# Mutating a minibinder against a Salmonella type 1 fimbrial protein

The starting design was an 81-residue minibinder that laid its strands against a type 1 fimbrial protein from Salmonella enterica. All structures and outcomes described here are predictions from a structural model, plausible but unverified by experiment.

Target sequence: MAVLVMPEMAGAATTGTQTFKAAVTTGTCTVPGSQMTQTIDFGNIPRLKALSGSDTDAETTGVPVVSRNIHFNVTGCPDSTSLIGLEVGFIPWSVAHQGWIKNTGSAGGVAMAITDSGGAVMNTGDVLAPDNSLQNGAVTIEGVVHVYRVVKKGLVTPGGIRGEVTLVLFSA

Starting binder sequence: SLKRFKRVVEKKLEEYGYDVKNAKRILTKDAKENYFYGLRFLDGTRNFFKFDKKTKEVEAYSTDPTEIFFKLFESVKKEFN

Predicted structure:
Amino acid sequence: MAVLVMPEMAGAATTGTQTFKAAVTTGTCTVPGSQMTQTIDFGNIPRLKALSGSDTDAETTGVPVVSRNIHFNVTGCPDSTSLIGLEVGFIPWSVAHQGWIKNTGSAGGVAMAITDSGGAVMNTGDVLAPDNSLQNGAVTIEGVVHVYRVVKKGLVTPGGIRGEVTLVLFSA
Amino acid sequence: SLKRFKRVVEKKLEEYGYDVKNAKRILTKDAKENYFYGLRFLDGTRNFFKFDKKTKEVEAYSTDPTEIFFKLFESVKKEFN
């Protein structure tokens, strides 16, 4: 049995990734498979960043610890297509917070969220829509992935951050 | 405005028998050229409405496009023409 020795510097802070899983698409439009199964690496999240601010959680402040842009290049849409979107599915962190993606990594007291480019939070089952109109059968859907501290700062524990999100492209 | 667009869509949905009160709002967007508004009803039906800011044209999509839905859609279009 092999024993993996992790670098102490890399393991001193919370690290995280966001993994998207491809889902069955509806309609004839396509998105590159690499964008539908991408992993977003947040890198090392220093304890101070994860614990900054007051002793209240992100429910009170609404401020993420770290954010990363994401995009989905939709192509091959018929000219008759009037609506394009990505239905976003995930296990929410709690019944009260349908926009917070449950962490499946080992870190405690953190969750993730997806917003559109204008900051609107995607609850599970919501649709992430493009900002621009379809051009030559193509449009890009933009979003932002955030990490939040969702407990009082003393209750945050180090570990991995991992969110799993199902995406279904629909077109009409 | 987006607020007016949403209000008109909801009013017409209610007039045509949709349970707007218990529906989940799954899309609300003020995009560059369009307003978008989408609702998911208790029976799982999703109705989406798109408003073109320049032309004032309305488009709609339903996962259950009944004759009632098309009459509702025409009624929404008339509010903006």

On the binder's first strand, Ile26 formed a backbone hydrogen bond with target Val127, Leu27 rested against that valine, and Lys29 made salt bridges to target Asp116 and Asp131. The binder's following loop ran along target Asp131, Asn132 and Ser133.

From the binder's second, third and fourth strands, Phe36, Phe48 and Tyr61 gathered around target Leu83. Polar contacts accompanied this hydrophobic cluster: binder Arg46 paired with target Glu87, while binder Lys50 and Glu59 hydrogen-bonded to target Ser82.

Each step mutated the best design so far, called the incumbent, and was compared with it.

## Step 1: E33D and E59K

E33D with E59K was worth a look, because it left predicted binding about where it was. In the binder's loop, the shorter Asp33 still hydrogen-bonded to target Ser133. On the fourth strand, Lys59 lay against target Ser82 without the glutamate's hydrogen bond, suggesting that this bond was dispensable. The starting design remained the incumbent.

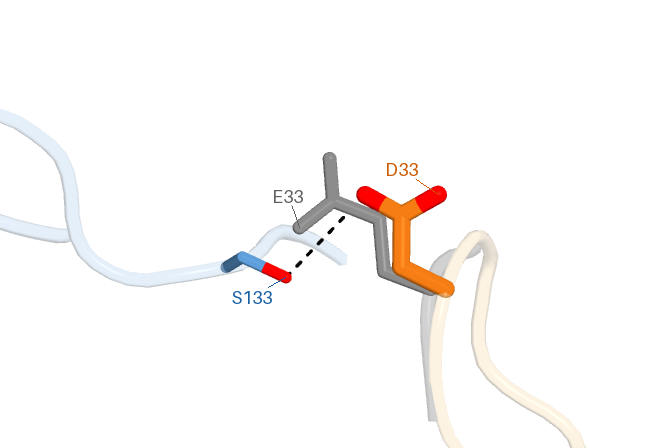
E33D beside target Ser133, with the old binder laid onto the new pose, the old side chain in gray, the new in orange and the target in blue. Throughout, dashed lines are the polar contacts of just the one model drawn; the description keeps to bonds found in a majority of the models.

## Step 2: L27F and K32Y

L27F with K32Y appeared highly detrimental to modelled binding. Binder Leu27 had touched target Val127, while Lys32 had hydrogen-bonded to target Asn132 and the backbone of Asp131. With aromatic rings at both positions, the binder could not be placed reliably. This step alone could not apportion the loss, and the pair was dropped.

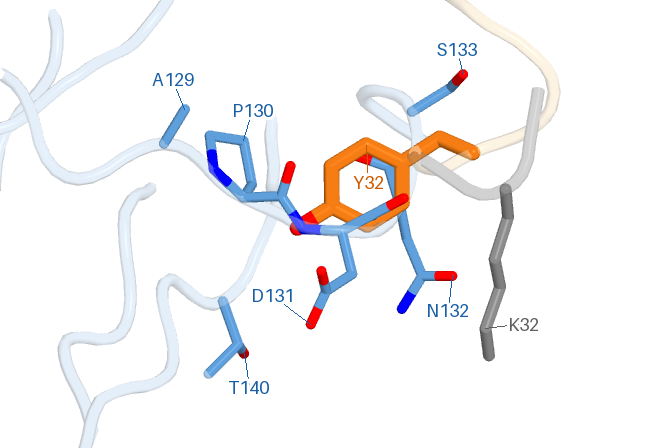
K32Y near target Asp131, Asn132 and Ser133, with the variant laid onto the earlier design's pose.

## Step 3: L27F and A60G

For the variant carrying L27F and A60G, predicted affinity was far lower than the incumbent's. Binder Ala60, on the fourth strand, had made no lasting target contact, although glycine can destabilize a strand. L27F again enlarged the side chain facing target Val127. No dependable binding arrangement emerged, and neither mutation was kept.

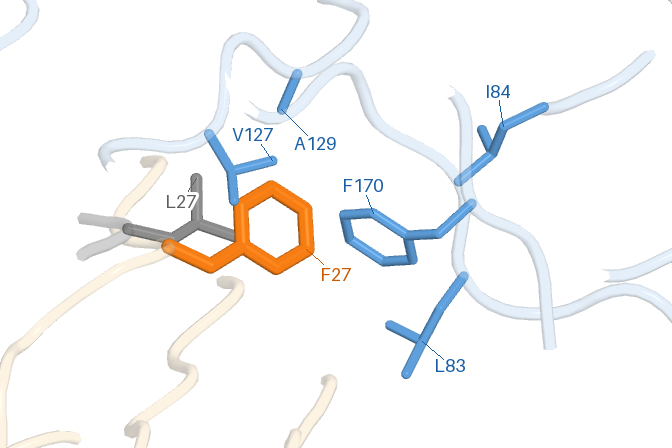
L27F with target Leu83, Ile84, Val127, Ala129 and Phe170.

## Step 4: L27F

With L27F alone on the binder, computed affinity decreased sharply. The binder's position became uncertain here too, so this mutation was sufficient for a loss like those in the preceding pairs. Leucine and phenylalanine are both hydrophobic, which points to shape: a broad, rigid ring probably fitted poorly against target Val127. Leu27 stayed in the binder.

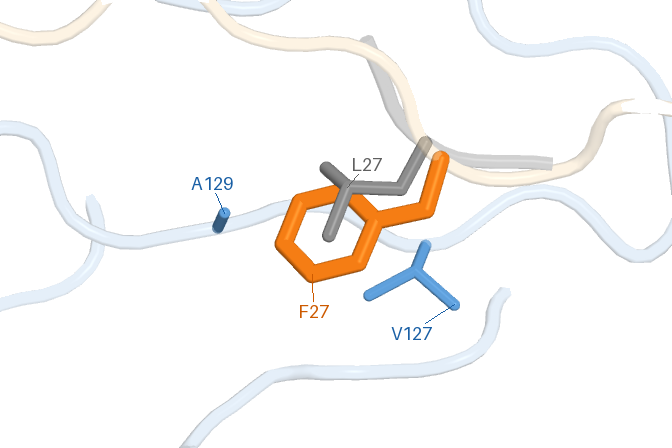
L27F beside target Val127 and Ala129.

## Step 5: E33A and Y61E

Introduced into the incumbent, E33A and Y61E produced a large loss in predicted binding. Alanine removed the loop carboxylate that had bonded to target Ser133, and glutamate put a charge where binder Tyr61 had covered target Leu83 and Ala172. Burying a charge against nonpolar groups is usually costly, but with no trustworthy pose, either mutation could have been responsible. Both were discarded.

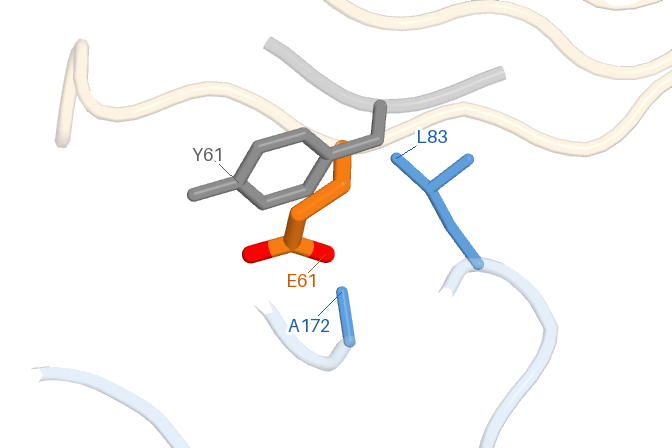
Y61E beside target Leu83 and Ala172.

## Step 6: N34L and F48N

With N34L and F48N, modelled binding went down steeply. On the binder's second strand, leucine could not supply a side-chain hydrogen bond to target Ser133, the partner of Asn34. On the third, a small polar amide replaced the ring that had met target Leu83, Val127 and Phe170. Each swap plausibly mismatched its surroundings. The variant had no convincing placement and was set aside.

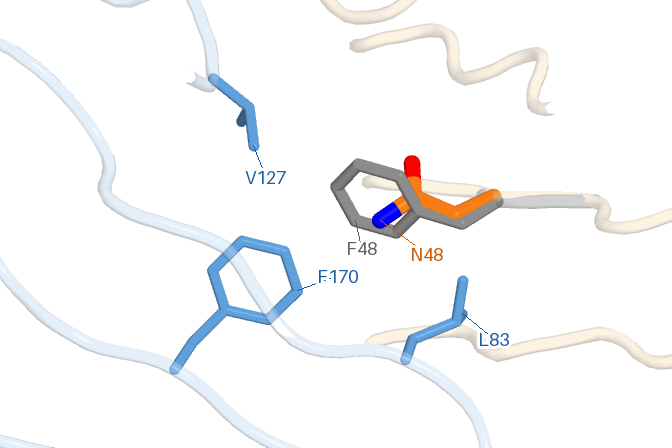
F48N near target Leu83, Val127 and Phe170, with the variant laid onto the earlier design's pose.

## Step 7: F36G and F48M

F36G with F48M deserved attention, because it severely impaired predicted binding. Both binder phenylalanines had leaned on target Leu83. Glycine removed one side chain entirely and methionine made the other more flexible, which may have hollowed out the hydrophobic cluster. The complex was too uncertain to show new contacts, and the incumbent stood.

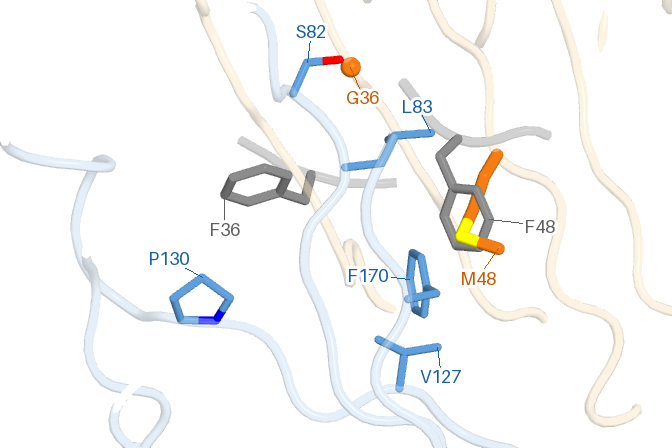
F48M and F36G among target Ser82, Leu83, Val127, Pro130 and Phe170.

## Step 8: Y61L

Y61L appeared detrimental to computed binding. Leucine kept this fourth-strand position hydrophobic, yet the binder no longer had a well-defined pose. Nonpolar character alone was apparently insufficient, and the reach or flat face of binder Tyr61 may have mattered for covering target Leu83 and Ala172. The tyrosine was retained.

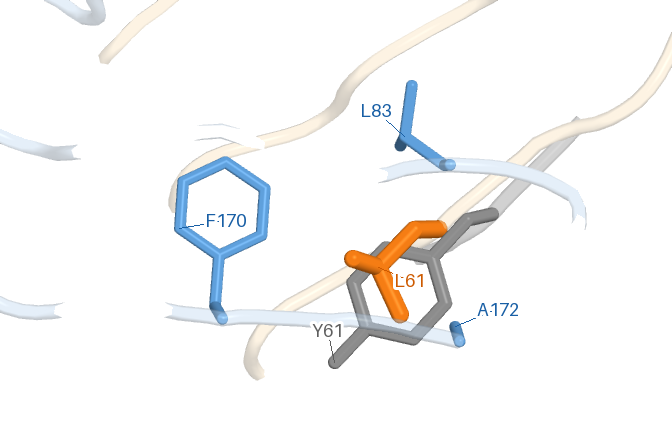
Y61L beside target Leu83, Phe170 and Ala172.

## Step 9: R46K

For variant R46K, predicted affinity was higher than the incumbent's. On the binder's third strand, Lys46 formed a salt bridge with target Glu87, just as arginine had. The mutation preserved the charge pairing, and the contacts did not reveal why lysine did better. R46K was carried forward into the new incumbent.

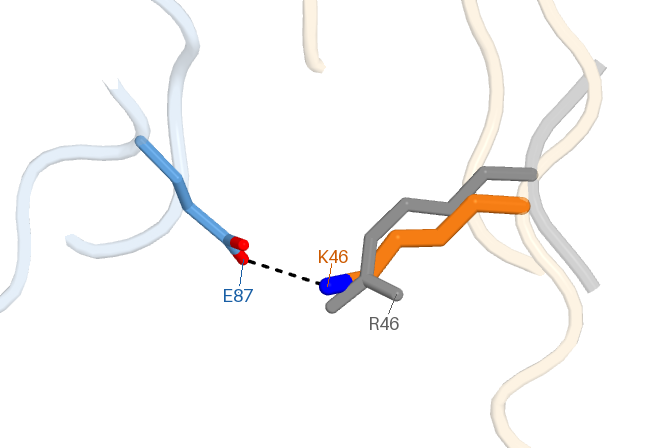
R46K beside target Glu87.

## Step 10: F48I and E59N

With F48I and E59N on the binder, computed affinity increased greatly. In the incumbent, Phe48 had contacted target Val127 and Phe170, whereas Ile48 met target Leu83 and Phe170. Binder Asn59 kept the hydrogen bond to target Ser82 and also nestled against it.

Contacts appeared elsewhere too: binder Ile26 packed against target Val127, and binder Leu27 and Phe36 reached target Ala129. The smaller isoleucine, a residue well suited to strands, may have let the sheet settle closer, although neither mutation was tested alone. Both joined the incumbent.

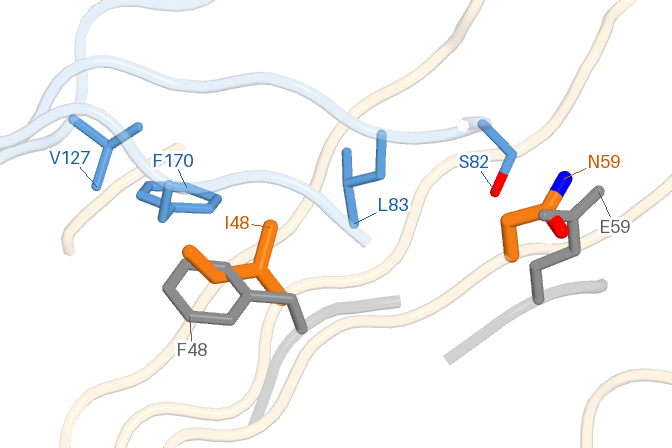
F48I and E59N with target Ser82, Leu83, Val127 and Phe170.

## Step 11: L27F and K32Y

Introduced into this updated incumbent, L27F and K32Y produced a large loss in predicted binding. Binder Leu27 had by now been touching both Val127 and Ala129 of the target, and Lys32 had kept its backbone bond to target Asp131. The variant could not be positioned with confidence, so the intervening changes had not rescued this pair. It was dropped.

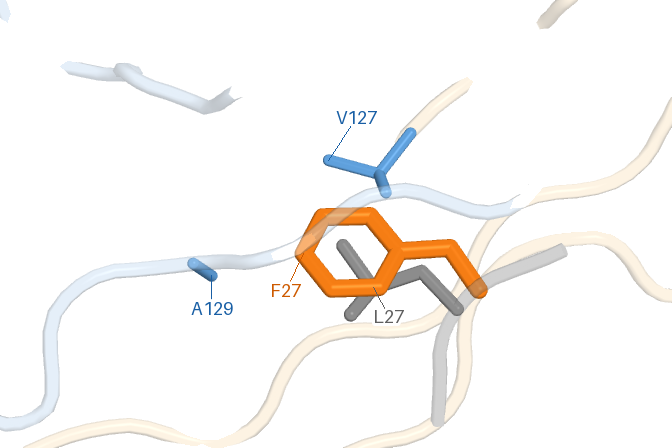
L27F near target Val127 and Ala129.

## Step 12: L27F

With L27F by itself, modelled binding went down sharply. As in step 4, exchanging the binder's leucine for a ring left no reliable pose. Having a smaller residue at binder position 48 had apparently not made room for phenylalanine beside target Val127 and Ala129. The incumbent was unchanged.

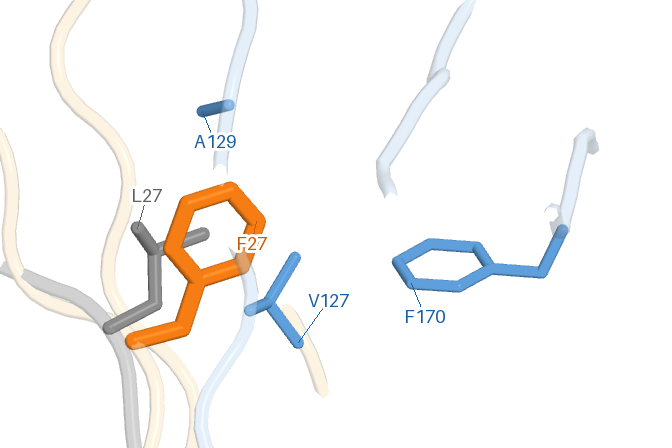
L27F with target Val127, Ala129 and Phe170.

## Step 13: I48W and Y61F

I48W with Y61F was instructive, because it greatly weakened predicted binding. Binder Trp48 reached target Gly85, Val127 and Phe170, and binder Phe61 kept the tyrosine's contacts with target Phe170 and Ala172. However, both positions let go of target Leu83. Binder Leu27 also lost target Ala129, and binder Phe36 lost target Pro130.

The bulky indole may have propped the surfaces apart, though the missing tyrosine hydroxyl could have contributed. Neither mutation was kept.

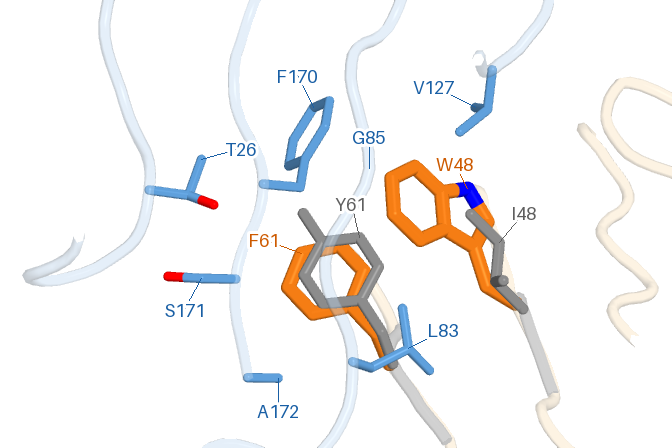
Y61F and I48W near target Leu83, Gly85, Val127, Phe170 and Ala172.

## Step 14: L27F and K46N

L27F with K46N appeared strongly detrimental to computed binding. A neutral asparagine could not reproduce the salt bridge from binder Lys46 to target Glu87, and the variant had no clear pose. Because L27F had been so damaging alone, the result said little about the value of that bridge. The incumbent stood.

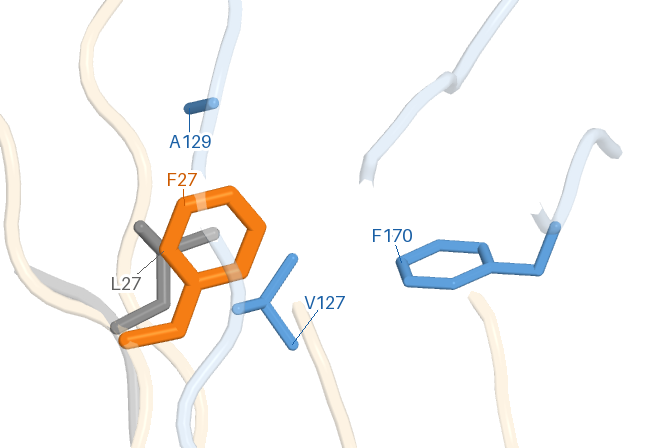
L27F beside target Val127, Ala129 and Phe170.

## Step 15: K32Y and N59Q

For the variant with K32Y and N59Q, predicted affinity was higher than the incumbent's. In the binder's loop, Tyr32 preserved the backbone bond to target Asp131 and added packing against Asp131 and Asn132. The longer Gln59 left target Ser82 for Leu83 and Ala172. Meanwhile, binder Lys50 gained packing against target Ser82, and binder Tyr61 lost contact with target Leu83.

Either mutation's new packing could explain the gain, and both were carried forward. K32Y had previously appeared only alongside L27F, which shows how a damaging partner can conceal an acceptable mutation.

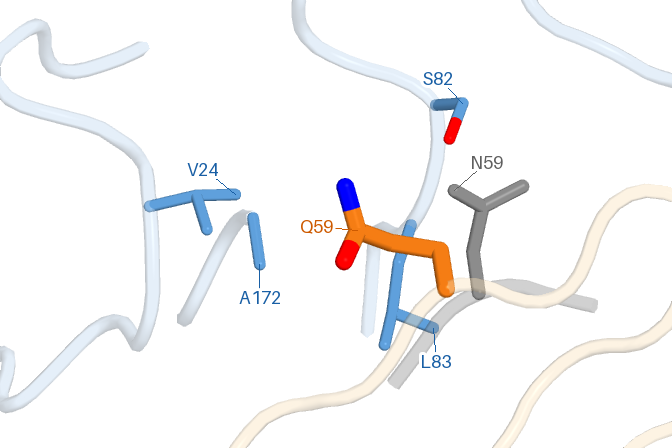
N59Q with target Val24, Ser82, Leu83 and Ala172.

## Step 16: F36L

With F36L on the binder, modelled affinity decreased greatly. From the second strand, Phe36 had spanned target Leu83, Ala129 and Pro130, while leucine only grazed Leu83 and Ala129. Binder Gln59 slipped from target Leu83 and Ala172 back to Ser82, and binder Lys46 lost its packing against target Glu87. The ring probably filled a space that leucine could not, so Phe36 was retained.

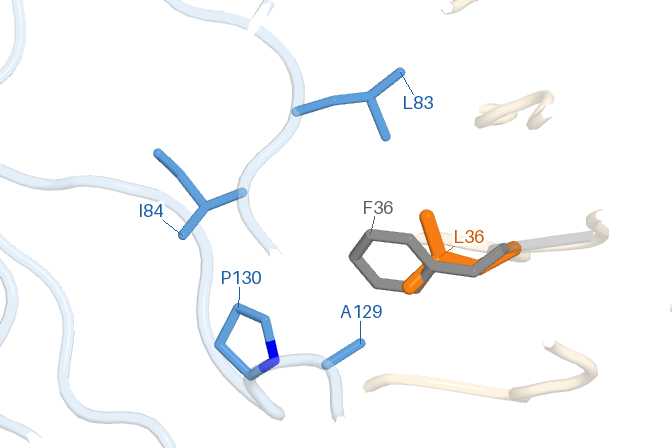
F36L among target Leu83, Ile84, Ala129 and Pro130.

## Step 17: I26K and L27Y

Introduced into the incumbent, I26K and L27Y produced a large loss in predicted binding. Both first-strand residues had rested on target Val127, with Ile26 also bonding to its backbone. The variant's placement was unreliable. Tyrosine may have shared phenylalanine's poor fit at binder position 27, but the new charge at position 26 could also have hurt. Both mutations were rejected.

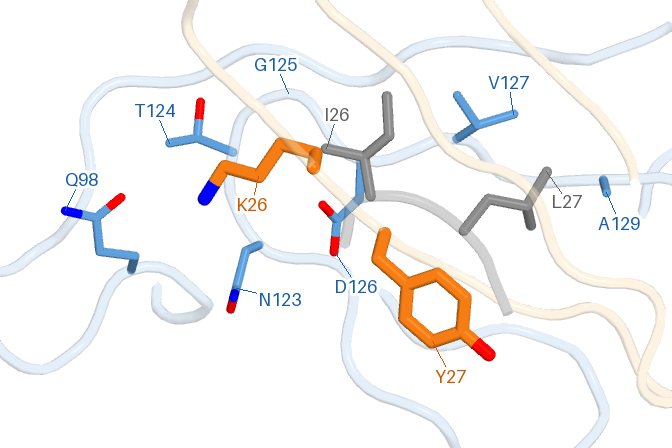
I26K and L27Y near target Gly125, Asp126, Val127 and Ala129.

## Step 18: R40A and F70W

With R40A and F70W, computed binding went down. Arg40, on the binder's second strand, had only brushed target Thr124 and Gly125, and alanine made no stable contact. Position 70, in the binder's second helix, had no consistent target contact before or after. Binder Lys24 gained a hydrogen bond to the backbone of target Thr124, and binder Tyr61 regained target Leu83, so the contacts did not explain the decline. The incumbent was kept.

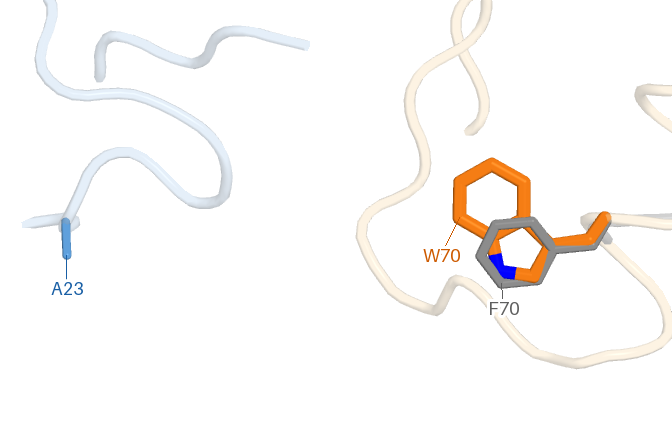
F70W with target Ala23.

## The resulting design

The best design overall came from step 15 and carried K32Y, R46K, F48I and E59Q, the last reached by way of asparagine. Its predicted binding was far better than the starting design's, and its interface was modelled with confidence.

Final binder sequence: SLKRFKRVVEKKLEEYGYDVKNAKRILTKDAYENYFYGLRFLDGTKNIFKFDKKTKEVQAYSTDPTEIFFKLFESVKKEFN

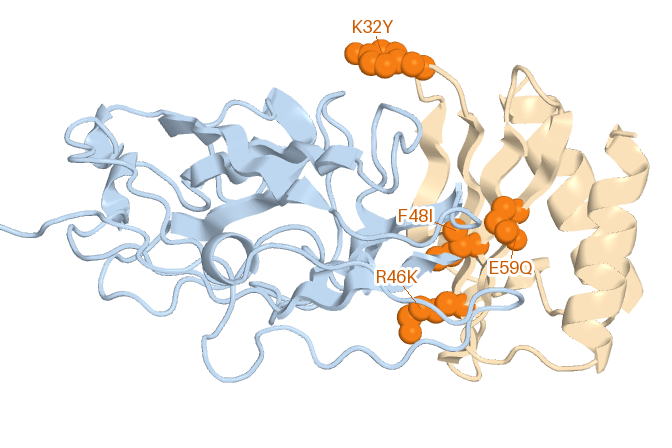
The whole final complex, with the target in pale blue, the binder in pale orange and the side chains that differ from the start as orange spheres.

## What this target wants from a binder

The predictions favored closely fitted hydrophobic side chains over target Leu83, Val127, Ala129 and Phe170. Single mutations gave the clearest evidence: binder position 27 preferred leucine to phenylalanine, whereas position 36 preferred phenylalanine to leucine and position 61 preferred tyrosine to leucine. Isoleucine appeared to suit binder position 48, although its gain was shared with E59N.

Around that core, the favored design kept backbone hydrogen bonds from binder Ile26 and Tyr32 to target Val127 and Asp131. It offered positive charges to the target's acids, with Lys29 facing target Asp116 and Asp131, and Lys46, preferred over arginine, facing target Glu87. Polar binder residues Glu33 and Asn34 met target Ser133, and Lys50 met target Ser82. Binder position 59 accepted several polar side chains, with neutral amides in the best designs.

The predictions argued against an aromatic ring at binder position 27 and against smaller side chains at 36 or 61. Less certainly, because the evidence came from paired mutations, they also disfavored a charge at 26 or 61, and a polar or very bulky residue at 48.